# Fitting a minibinder to an ArsR family regulator

This site on an ArsR family transcriptional regulator from Haloarculaceae poses a mixed chemical problem. A binder must pair with the backbone of an exposed strand, cover hydrophobic patches on nearby helices, and accommodate acidic and basic side chains that sit close together. All structures and binding changes here are computed, not measured, and reflect how a structure prediction model rates each interface.

Target sequence: MSKDWEPETVFEVIGSEEVRRILAAANVDPVSVQALSDRLDASEPTVYRRVNVCQEYDLLREDTRVDADGNHYKVYETTLERVCFELDGGGFEVDIELHRELVEENTTVRDGESKSDSKQ

Starting binder: GITFEYHPDEYDGLTQDEVLARYQAQFDEFRAELEELSAENKAEGKGPLTVELGLTLNEEEAYFLDEFVARDADGEVRLTLILRRYKRRQ

Computed backbone of the complex, before any changes:
Amino acid sequence: MSKDWEPETVFEVIGSEEVRRILAAANVDPVSVQALSDRLDASEPTVYRRVNVCQEYDLLREDTRVDADGNHYKVYETTLERVCFELDGGGFEVDIELHRELVEENTTVRDGESKSDSKQ
Amino acid sequence: GITFEYHPDEYDGLTQDEVLARYQAQFDEFRAELEELSAENKAEGKGPLTVELGLTLNEEEAYFLDEFVARDADGEVRLTLILRRYKRRQ
Repeated sequence: MSKDWEPETVFEVIGSEEVRRILAAANVDPVSVQALSDRLDASEPTVYRRVNVCQEYDLLREDTRVDADGNHYKVYETTLERVCFELDGGGFEVDIELHRELVEENTTVRDGESKSDSKQ
Repeated sequence: GITFEYHPDEYDGLTQDEVLARYQAQFDEFRAELEELSAENKAEGKGPLTVELGLTLNEEEAYFLDEFVARDADGEVRLTLILRRYKRRQ
């Protein structure tokens, strides 16, 4: 659902150090905004904004957890396998590959084709 | 190829925004060189450049490592950007 962005914009998003730090942390274990804020020494509003951008570009996946007090909170995860860009002198093309092997396979949305959201 | 590397001592005394601006400048320089190389390849009838990103979080050494490696169509490395960021101590 987030294929409306231009390849150059993805390259710029990945060019942000804060984005890359979030992705690296979220590639190890699912993380909350609070945990990212602590690890990255960044304010929660800043982290939240960056996480939203990452979700918009399909770089992060969201899940919901419950804390000891029964409050629901969000965690974020990525299985970023390979991010490739091609430059042919006329502009950028981007290939982003997410590796789903790290999680239980019950999602095949990207398995089929770009047009067959029906494919699910 | 060209290698850029940040070490904590080089940014001592800078605000977080200043450090981020330095990182962005290094990335922007890398991008400019990529575009130049890509245009040269096109003018010479060569294939595209491919840039791959590697992200590593090293818990033992407490740093993040970002690697951008640009290769020709024949697989030869033409340009490399390596950004290493150490975690801030509390």

Each variant is built on the reference, the best design so far, and compared with it. Residues belong to the binder unless identified as the target's.

## 1. F68D+R85E

F68, on the second strand, rests against target I14 and R20. R85, on the third, forms a salt bridge with target E17 and lies near target R21.

Predicted binding is much weaker, and the complex cannot be modelled reliably. Aspartate probably strips away hydrophobic cover, while glutamate would turn attraction to target E17 into repulsion.

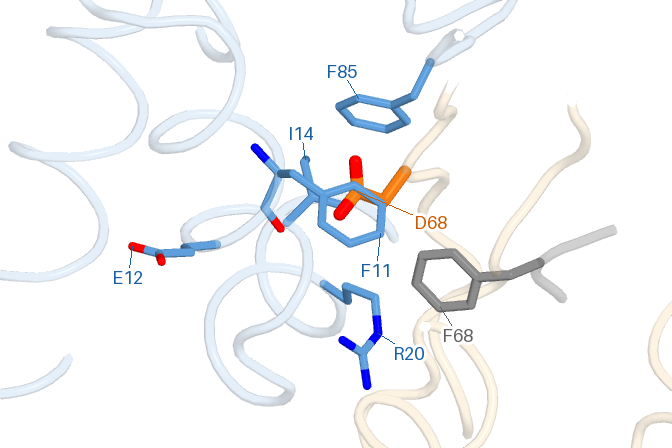
F68D overlaid on the reference pose, with the old side chain gray, the new one orange, and target F11, E12, I14, R20 and F85 blue. Only one of the repeated predictions is pictured each time, with dashes for its possible hydrogen bonds; a bond that most other predictions lack is treated as absent in the text.

## 2. Q16L+S38Y

Both positions are on the first helix. Q16 grazes target E18 and L40 to A42, while S38 hydrogen-bonds to the target backbone from L87 to G89.

This variant is a poorer predicted binder, and its placement is uncertain. Serine's short reach suits a close approach to this loop, and tyrosine is probably too long to make the same bonds.

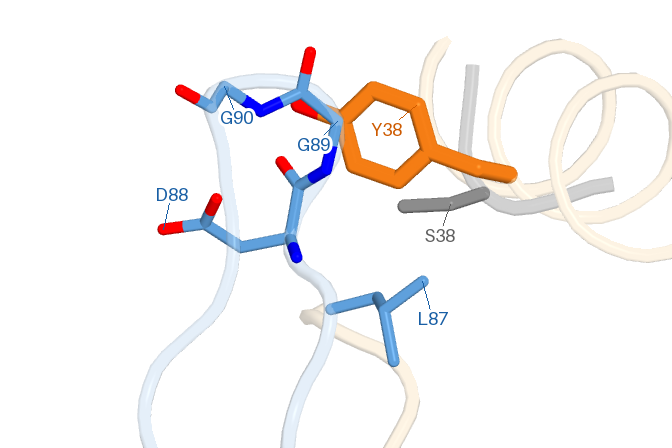
S38Y overlaid on the reference pose beside target L87, D88, G89 and G90.

## 3. E35V+S38F

E35 lies against target F92, a helical turn from where S38 meets the target's L87 loop.

The pair underperforms in silico, leaving no dependable pose. Phenylalanine has no hydroxyl for the loop backbone and may crowd it, although valine, a poor helix former, could also contribute.

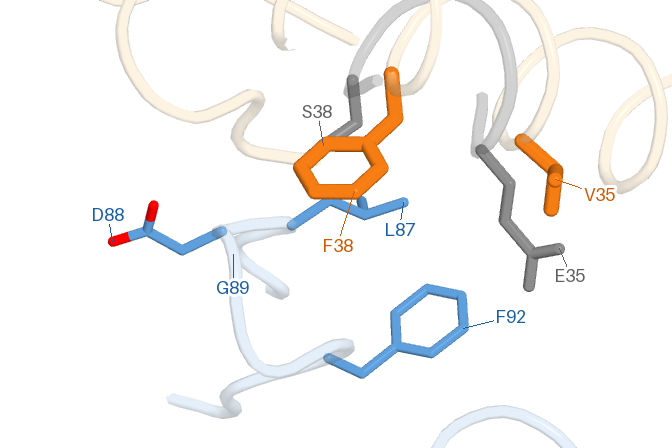
S38F and E35V with target L87, D88, G89 and F92.

## 4. F27E+E35L+P48Y

On the helix, F27 covers target F11 and G15, and E35 touches target F92. P48, in the following loop, meets target D88.

Predicted binding is sharply reduced. No trustworthy pose emerges, but F27E is a plausible cause: glycine leaves room on the target helix for a flat ring, and glutamate would put a charge into that nonpolar space.

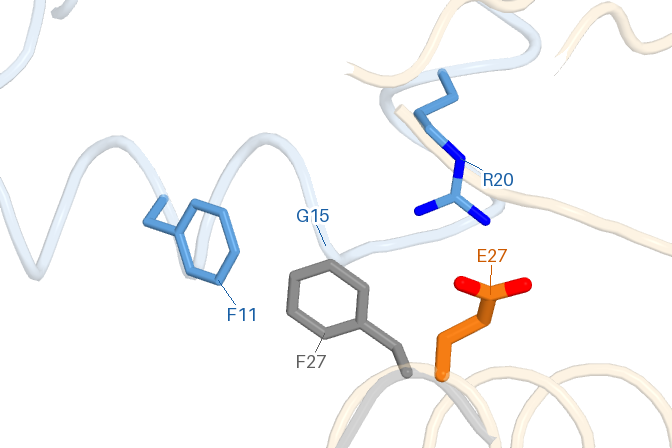
F27E superimposed on the reference pose, with target F11, G15 and R20.

## 5. A39K+T50K+Q90S

A39, on the helix, brushes target G89, and T50, on the first strand, lightly contacts target F85 and E86. Q90 ends the chain and makes no lasting contact.

Predicted binding is improved, and this variant becomes the reference. K50 lies along target C84 and E86 and forms a salt bridge with the latter. That pairing is the likeliest source of the gain, since K39 and S90 add no contacts, but it is not tested alone.

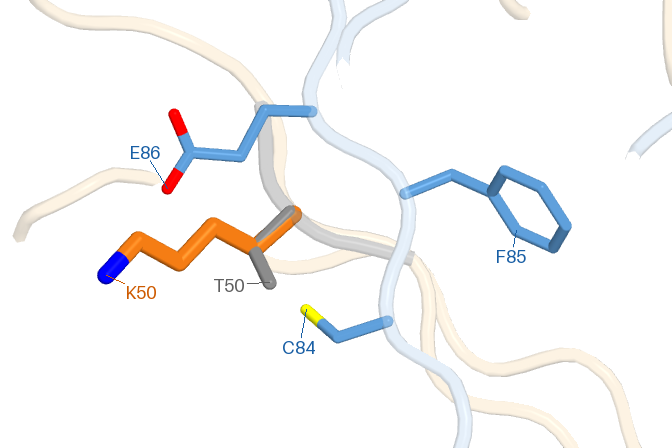
T50K beside target C84, F85 and E86.

## 6. L34Y+L49R+E52Y

Helix residue L34 touches target F11. On the first strand, L49 pairs its backbone with target L87, while E52 contacts target C84 and forms a salt bridge with target R82.

The combination is predicted to be strongly deleterious, with no reliable arrangement of the chains. Y52 cannot keep the charge pair, and Y34 and R49 may disturb nonpolar packing.

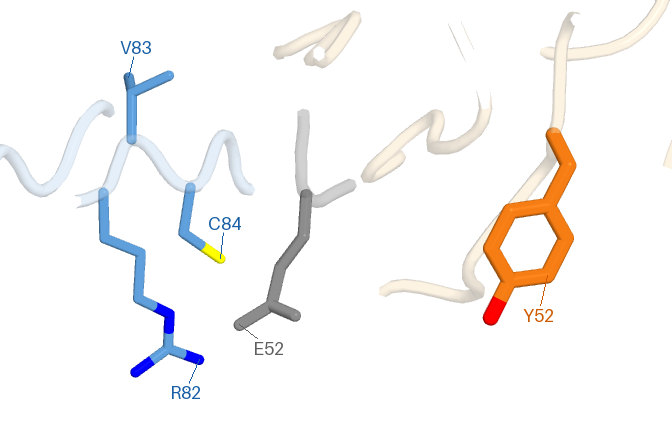
E52Y overlaid on the reference pose near target R82, V83 and C84.

## 7. F27L+L49Q+E59K

F27 sits over target F11 and G15, L49 bonds to the backbone of target L87, and loop residue E59 just reaches target V28.

The result is a much poorer predicted binder whose contacts cannot be read with confidence. Leucine may cover the flat patch less well than a ring, and glutamine may give the paired strand less hydrophobic support.

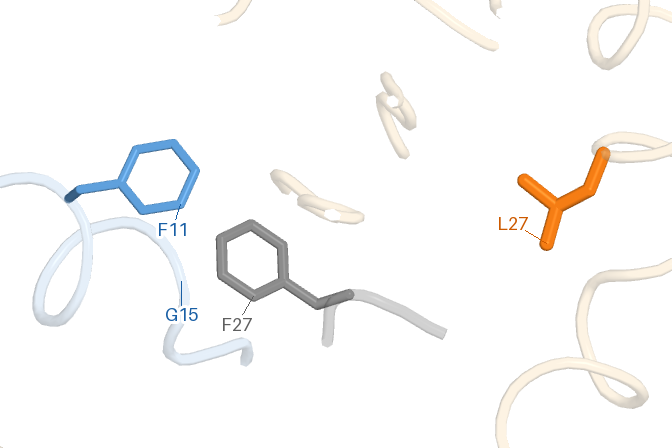
F27L superimposed on the reference pose, with target F11 and G15.

## 8. L20E+L83Q

L20, early in the helix, leans on target E17 and E18. L83, on the third strand, only skims target R20.

Predicted binding is much stronger, and both substitutions enter the reference. E20 forms a salt bridge with target R21, despite lying near acidic target E17 and E18, and Q83 hydrogen-bonds to target R20. Polar side chains apparently suit this charged patch better than leucines, though their separate shares are unknown. The gain comes even as R31 loses its salt bridge with target E8.

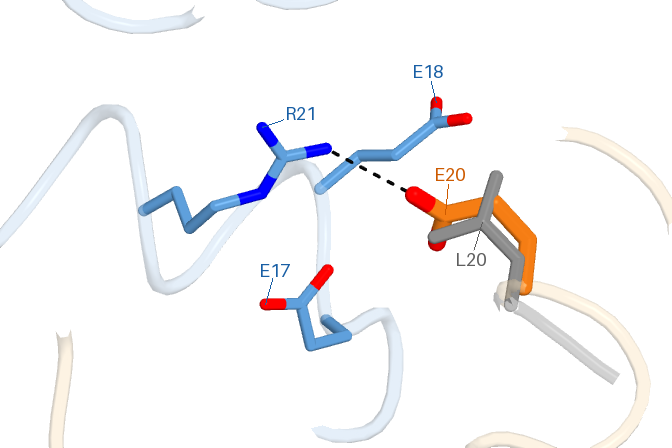
L20E among target E17, E18 and R21.

## 9. F27W+L34A+D66E

F27 and L34 both contact target F11, with F27 also covering target G15. D66, on the second strand, makes a salt bridge with target R20.

This variant underperforms badly in silico. W27 and E66 keep those partners, but A34 no longer reaches target F11, and L57 and F64 lose contact with target A25 and R21, respectively. A cavity at position 34, or the larger ring at 27, may shift how the binder sits.

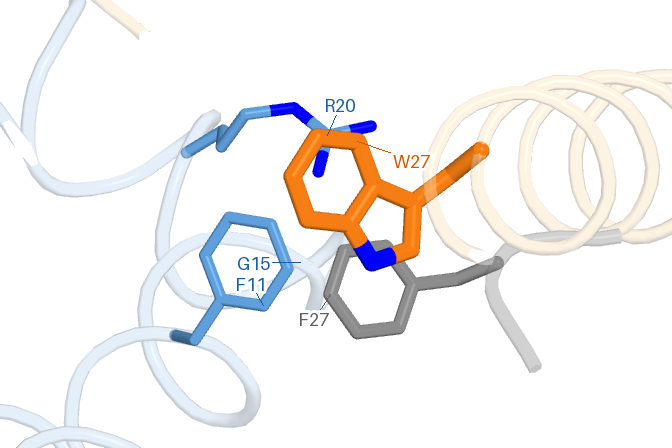
F27W with target F11, G15 and R20.

## 10. P48Y+K50V

P48 rests on target D88, just before the strand where K50 pairs with target E86.

Predicted binding is reduced. Y48 still touches target D88, but V50 loses the salt bridge and makes only glancing contact. The cost could come from that loss or from removing a proline that stiffens the approach to the strand.

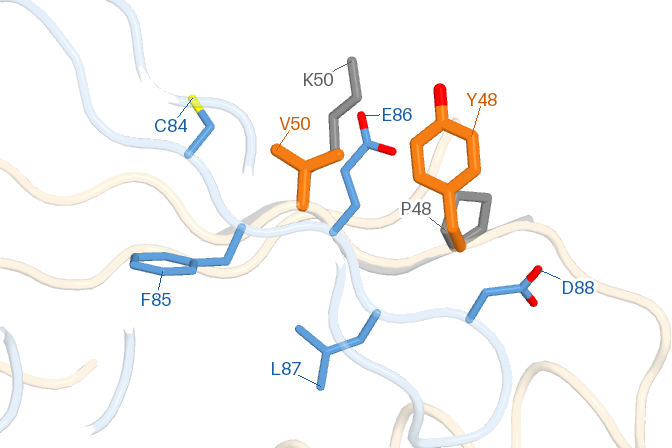
P48Y and K50V alongside target C84 through D88.

## 11. L34F+L49D

L34 sits against target F11, and L49 shares backbone hydrogen bonding with target L87.

The pair is predicted to be highly deleterious, and the binder's position is unresolved. Aspartate favors strands poorly and may loosen the pairing, while phenylalanine may not fit the space leucine occupies.

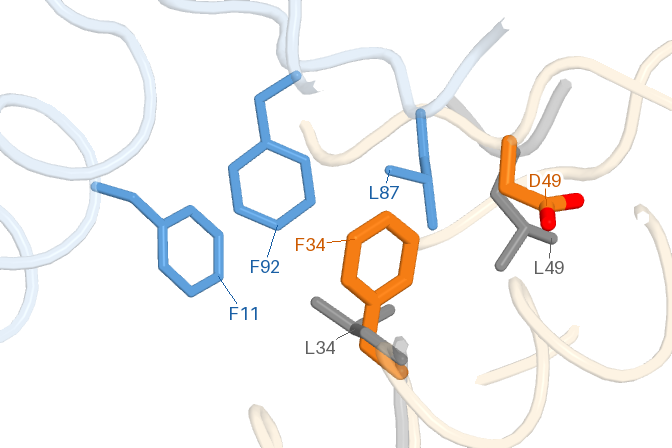
L49D and L34F with target F11, L87 and F92.

## 12. K50T+L55Y+K87Y

K50 holds the salt bridge to target E86. Farther along that strand, L55 touches target R20 and L23, while K87, near the chain's end, contacts target R39.

The variant outperforms the reference in silico and replaces it. Y55 fits against target L23, A24 and L80 and hydrogen-bonds to the backbone of that L80. T50 touches target C84, and Y87 hardly reaches target R39. The ring and hydroxyl of Y55 probably outweigh the lost salt bridges, from K50 to target E86 and from E20 to target R21.

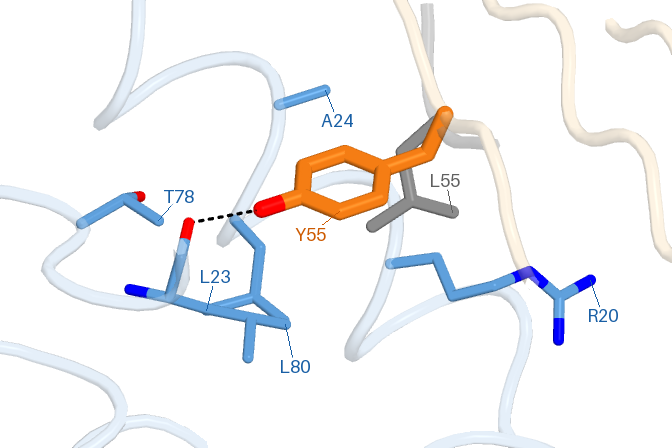
L55Y with target R20, L23, A24, T78 and L80.

## 13. E35L+V51L

E35 contacts target F92, and V51, on the first strand, pairs its backbone with target F85.

Predicted binding is weaker. Both interactions survive, and L51 adds packing against target F11 and F85, although T50 loses target C84. The contacts do not readily explain the decline, so extra hydrophobic contact alone is an unreliable guide.

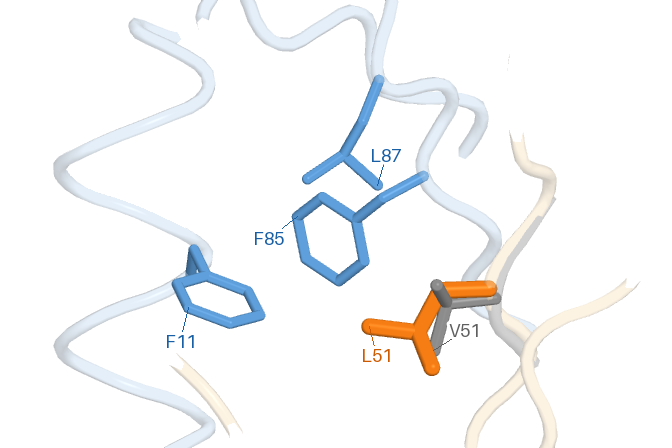
V51L beside target F11, F85 and L87.

## 14. L49F+Y55A+F64M

L49 pairs with target L87, and Y55 nestles against target L23, A24 and L80. F64, on the second strand, spans target R21, A24 and L40.

This is a far poorer predicted binder. F49 preserves the backbone pairing, but A55 has no persistent contact and M64 keeps only target A24. Removing both rings probably leaves much of this helical surface uncovered.

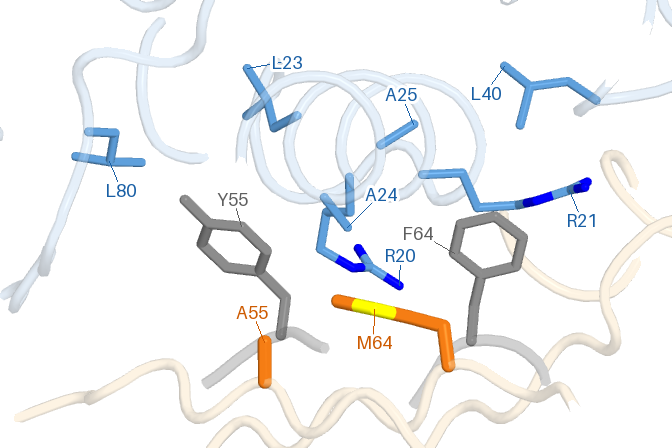
F64M and Y55A with target R20, R21, L23, A24, A25, L40 and L80.

## 15. R31K+L57D+D66S

Helix residue R31 touches target F11 and forms a salt bridge with target E12. L57, on the first strand, covers target A24, A25 and V28, and D66 pairs with target R20.

Predicted binding is essentially unchanged, so the reference stays. K31 forms salt bridges with target E8 and E12, D57 trades target V28 for a salt bridge with target R39, and S66 hydrogen-bonds to target R20. Each replacement may be adequate, or gains and losses may cancel.

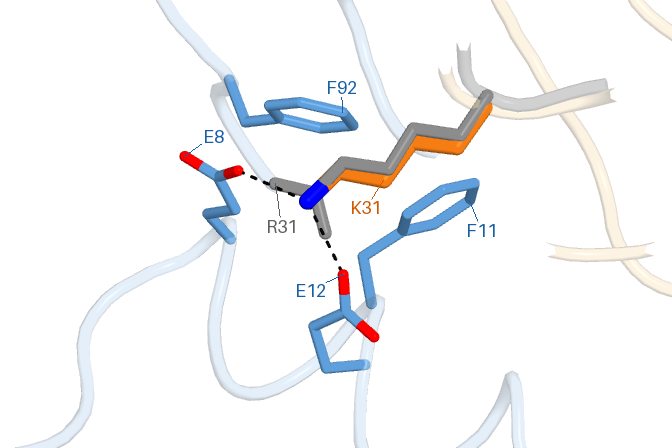
R31K with target E8, F11, E12 and F92.

## 16. L34Y+L49M+R85N

In this reference, L34 only brushes target F11 and L87. L49 pairs with the same L87, while R85 lies along target R21 and forms a salt bridge with target E17.

Predicted binding is greatly reduced, and no convincing complex is modelled. Asparagine lacks arginine's reach and charge, and the other substitutions may upset the binder's own packing between helix and strand.

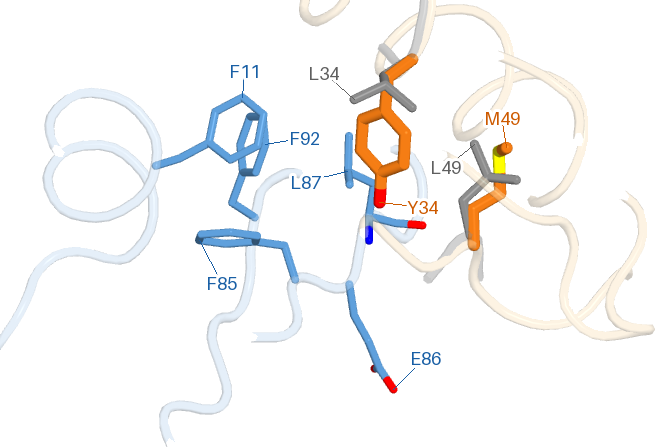
L34Y and L49M overlaid on the reference pose, with target F11, F85, E86, L87 and F92.

## 17. L49I+Y55F+L57A

Along the first strand, L49 pairs with target L87, Y55 bonds to the backbone of target L80, and L57 covers target A24, A25 and V28.

Together these are predicted to be strongly deleterious. I49 keeps its pairing and F55 keeps the ring's packing, but the hydrogen bond to target L80 disappears and A57 merely grazes target V28. Those losses probably matter, though an effect of isoleucine cannot be excluded.

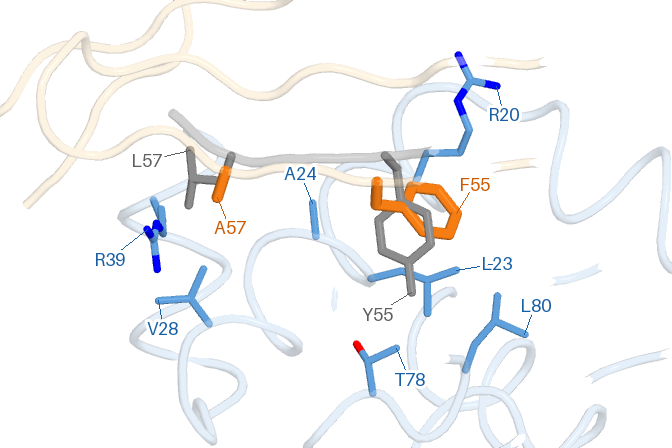
Y55F and L57A with target R20, L23, A24, V28, R39, T78 and L80.

## What this target wants from a binder

The best design is variant 12, a much better predicted binder than the start. It carries L20E+A39K+L55Y+L83Q+K87Y+Q90S, with position 50 back at threonine.

Final binder: GITFEYHPDEYDGLTQDEVEARYQAQFDEFRAELEELSKENKAEGKGPLTVELGYTLNEEEAYFLDEFVARDADGEVRLTLIQRRYYRRS

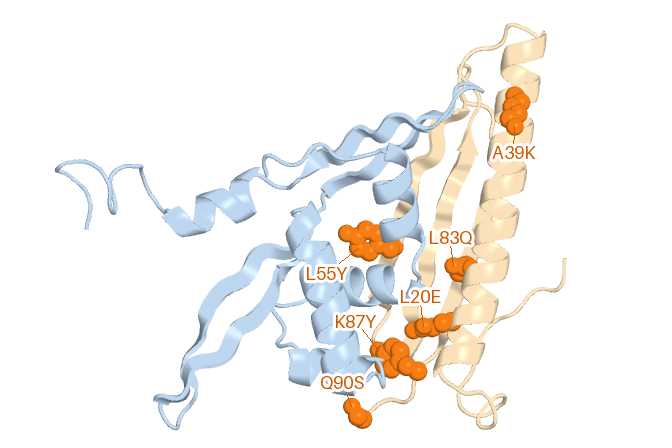
The final complex, with the target pale blue, the binder pale orange, and side chains that differ from the start as orange spheres.

The predictions favor a strand whose backbone pairs with target L87 and F85 through L49 and V51, with acidic E52 facing target R82. On the target helices they favor well-fitted hydrophobic cover: F27 over target F11 and G15, L53 and F68 at target I14, and F64 at target A24 and L40. Tyrosine appears to suit position 55 because it both packs and hydrogen-bonds to target L80.

Around the target's charges, the predictions favor polar partners: R31 for target E12, R85 for target E17, D66 and Q83 for target R20, and glutamate over leucine at position 20. Positions 31, 57 and 66 tolerate a joint change that supplies polar contacts, and a salt bridge from position 50 appears dispensable.

The changes to avoid are aromatic bulk in place of small, hydrogen-bonding S38, loss of the rings at 55, 64 or 68, and loss of the positive charge at 85. Every variant that replaces F27, L34 or L49 is also a much poorer predicted binder, even when the replacement is hydrophobic. Because all substitutions come in groups, these preferences for individual positions remain inferences.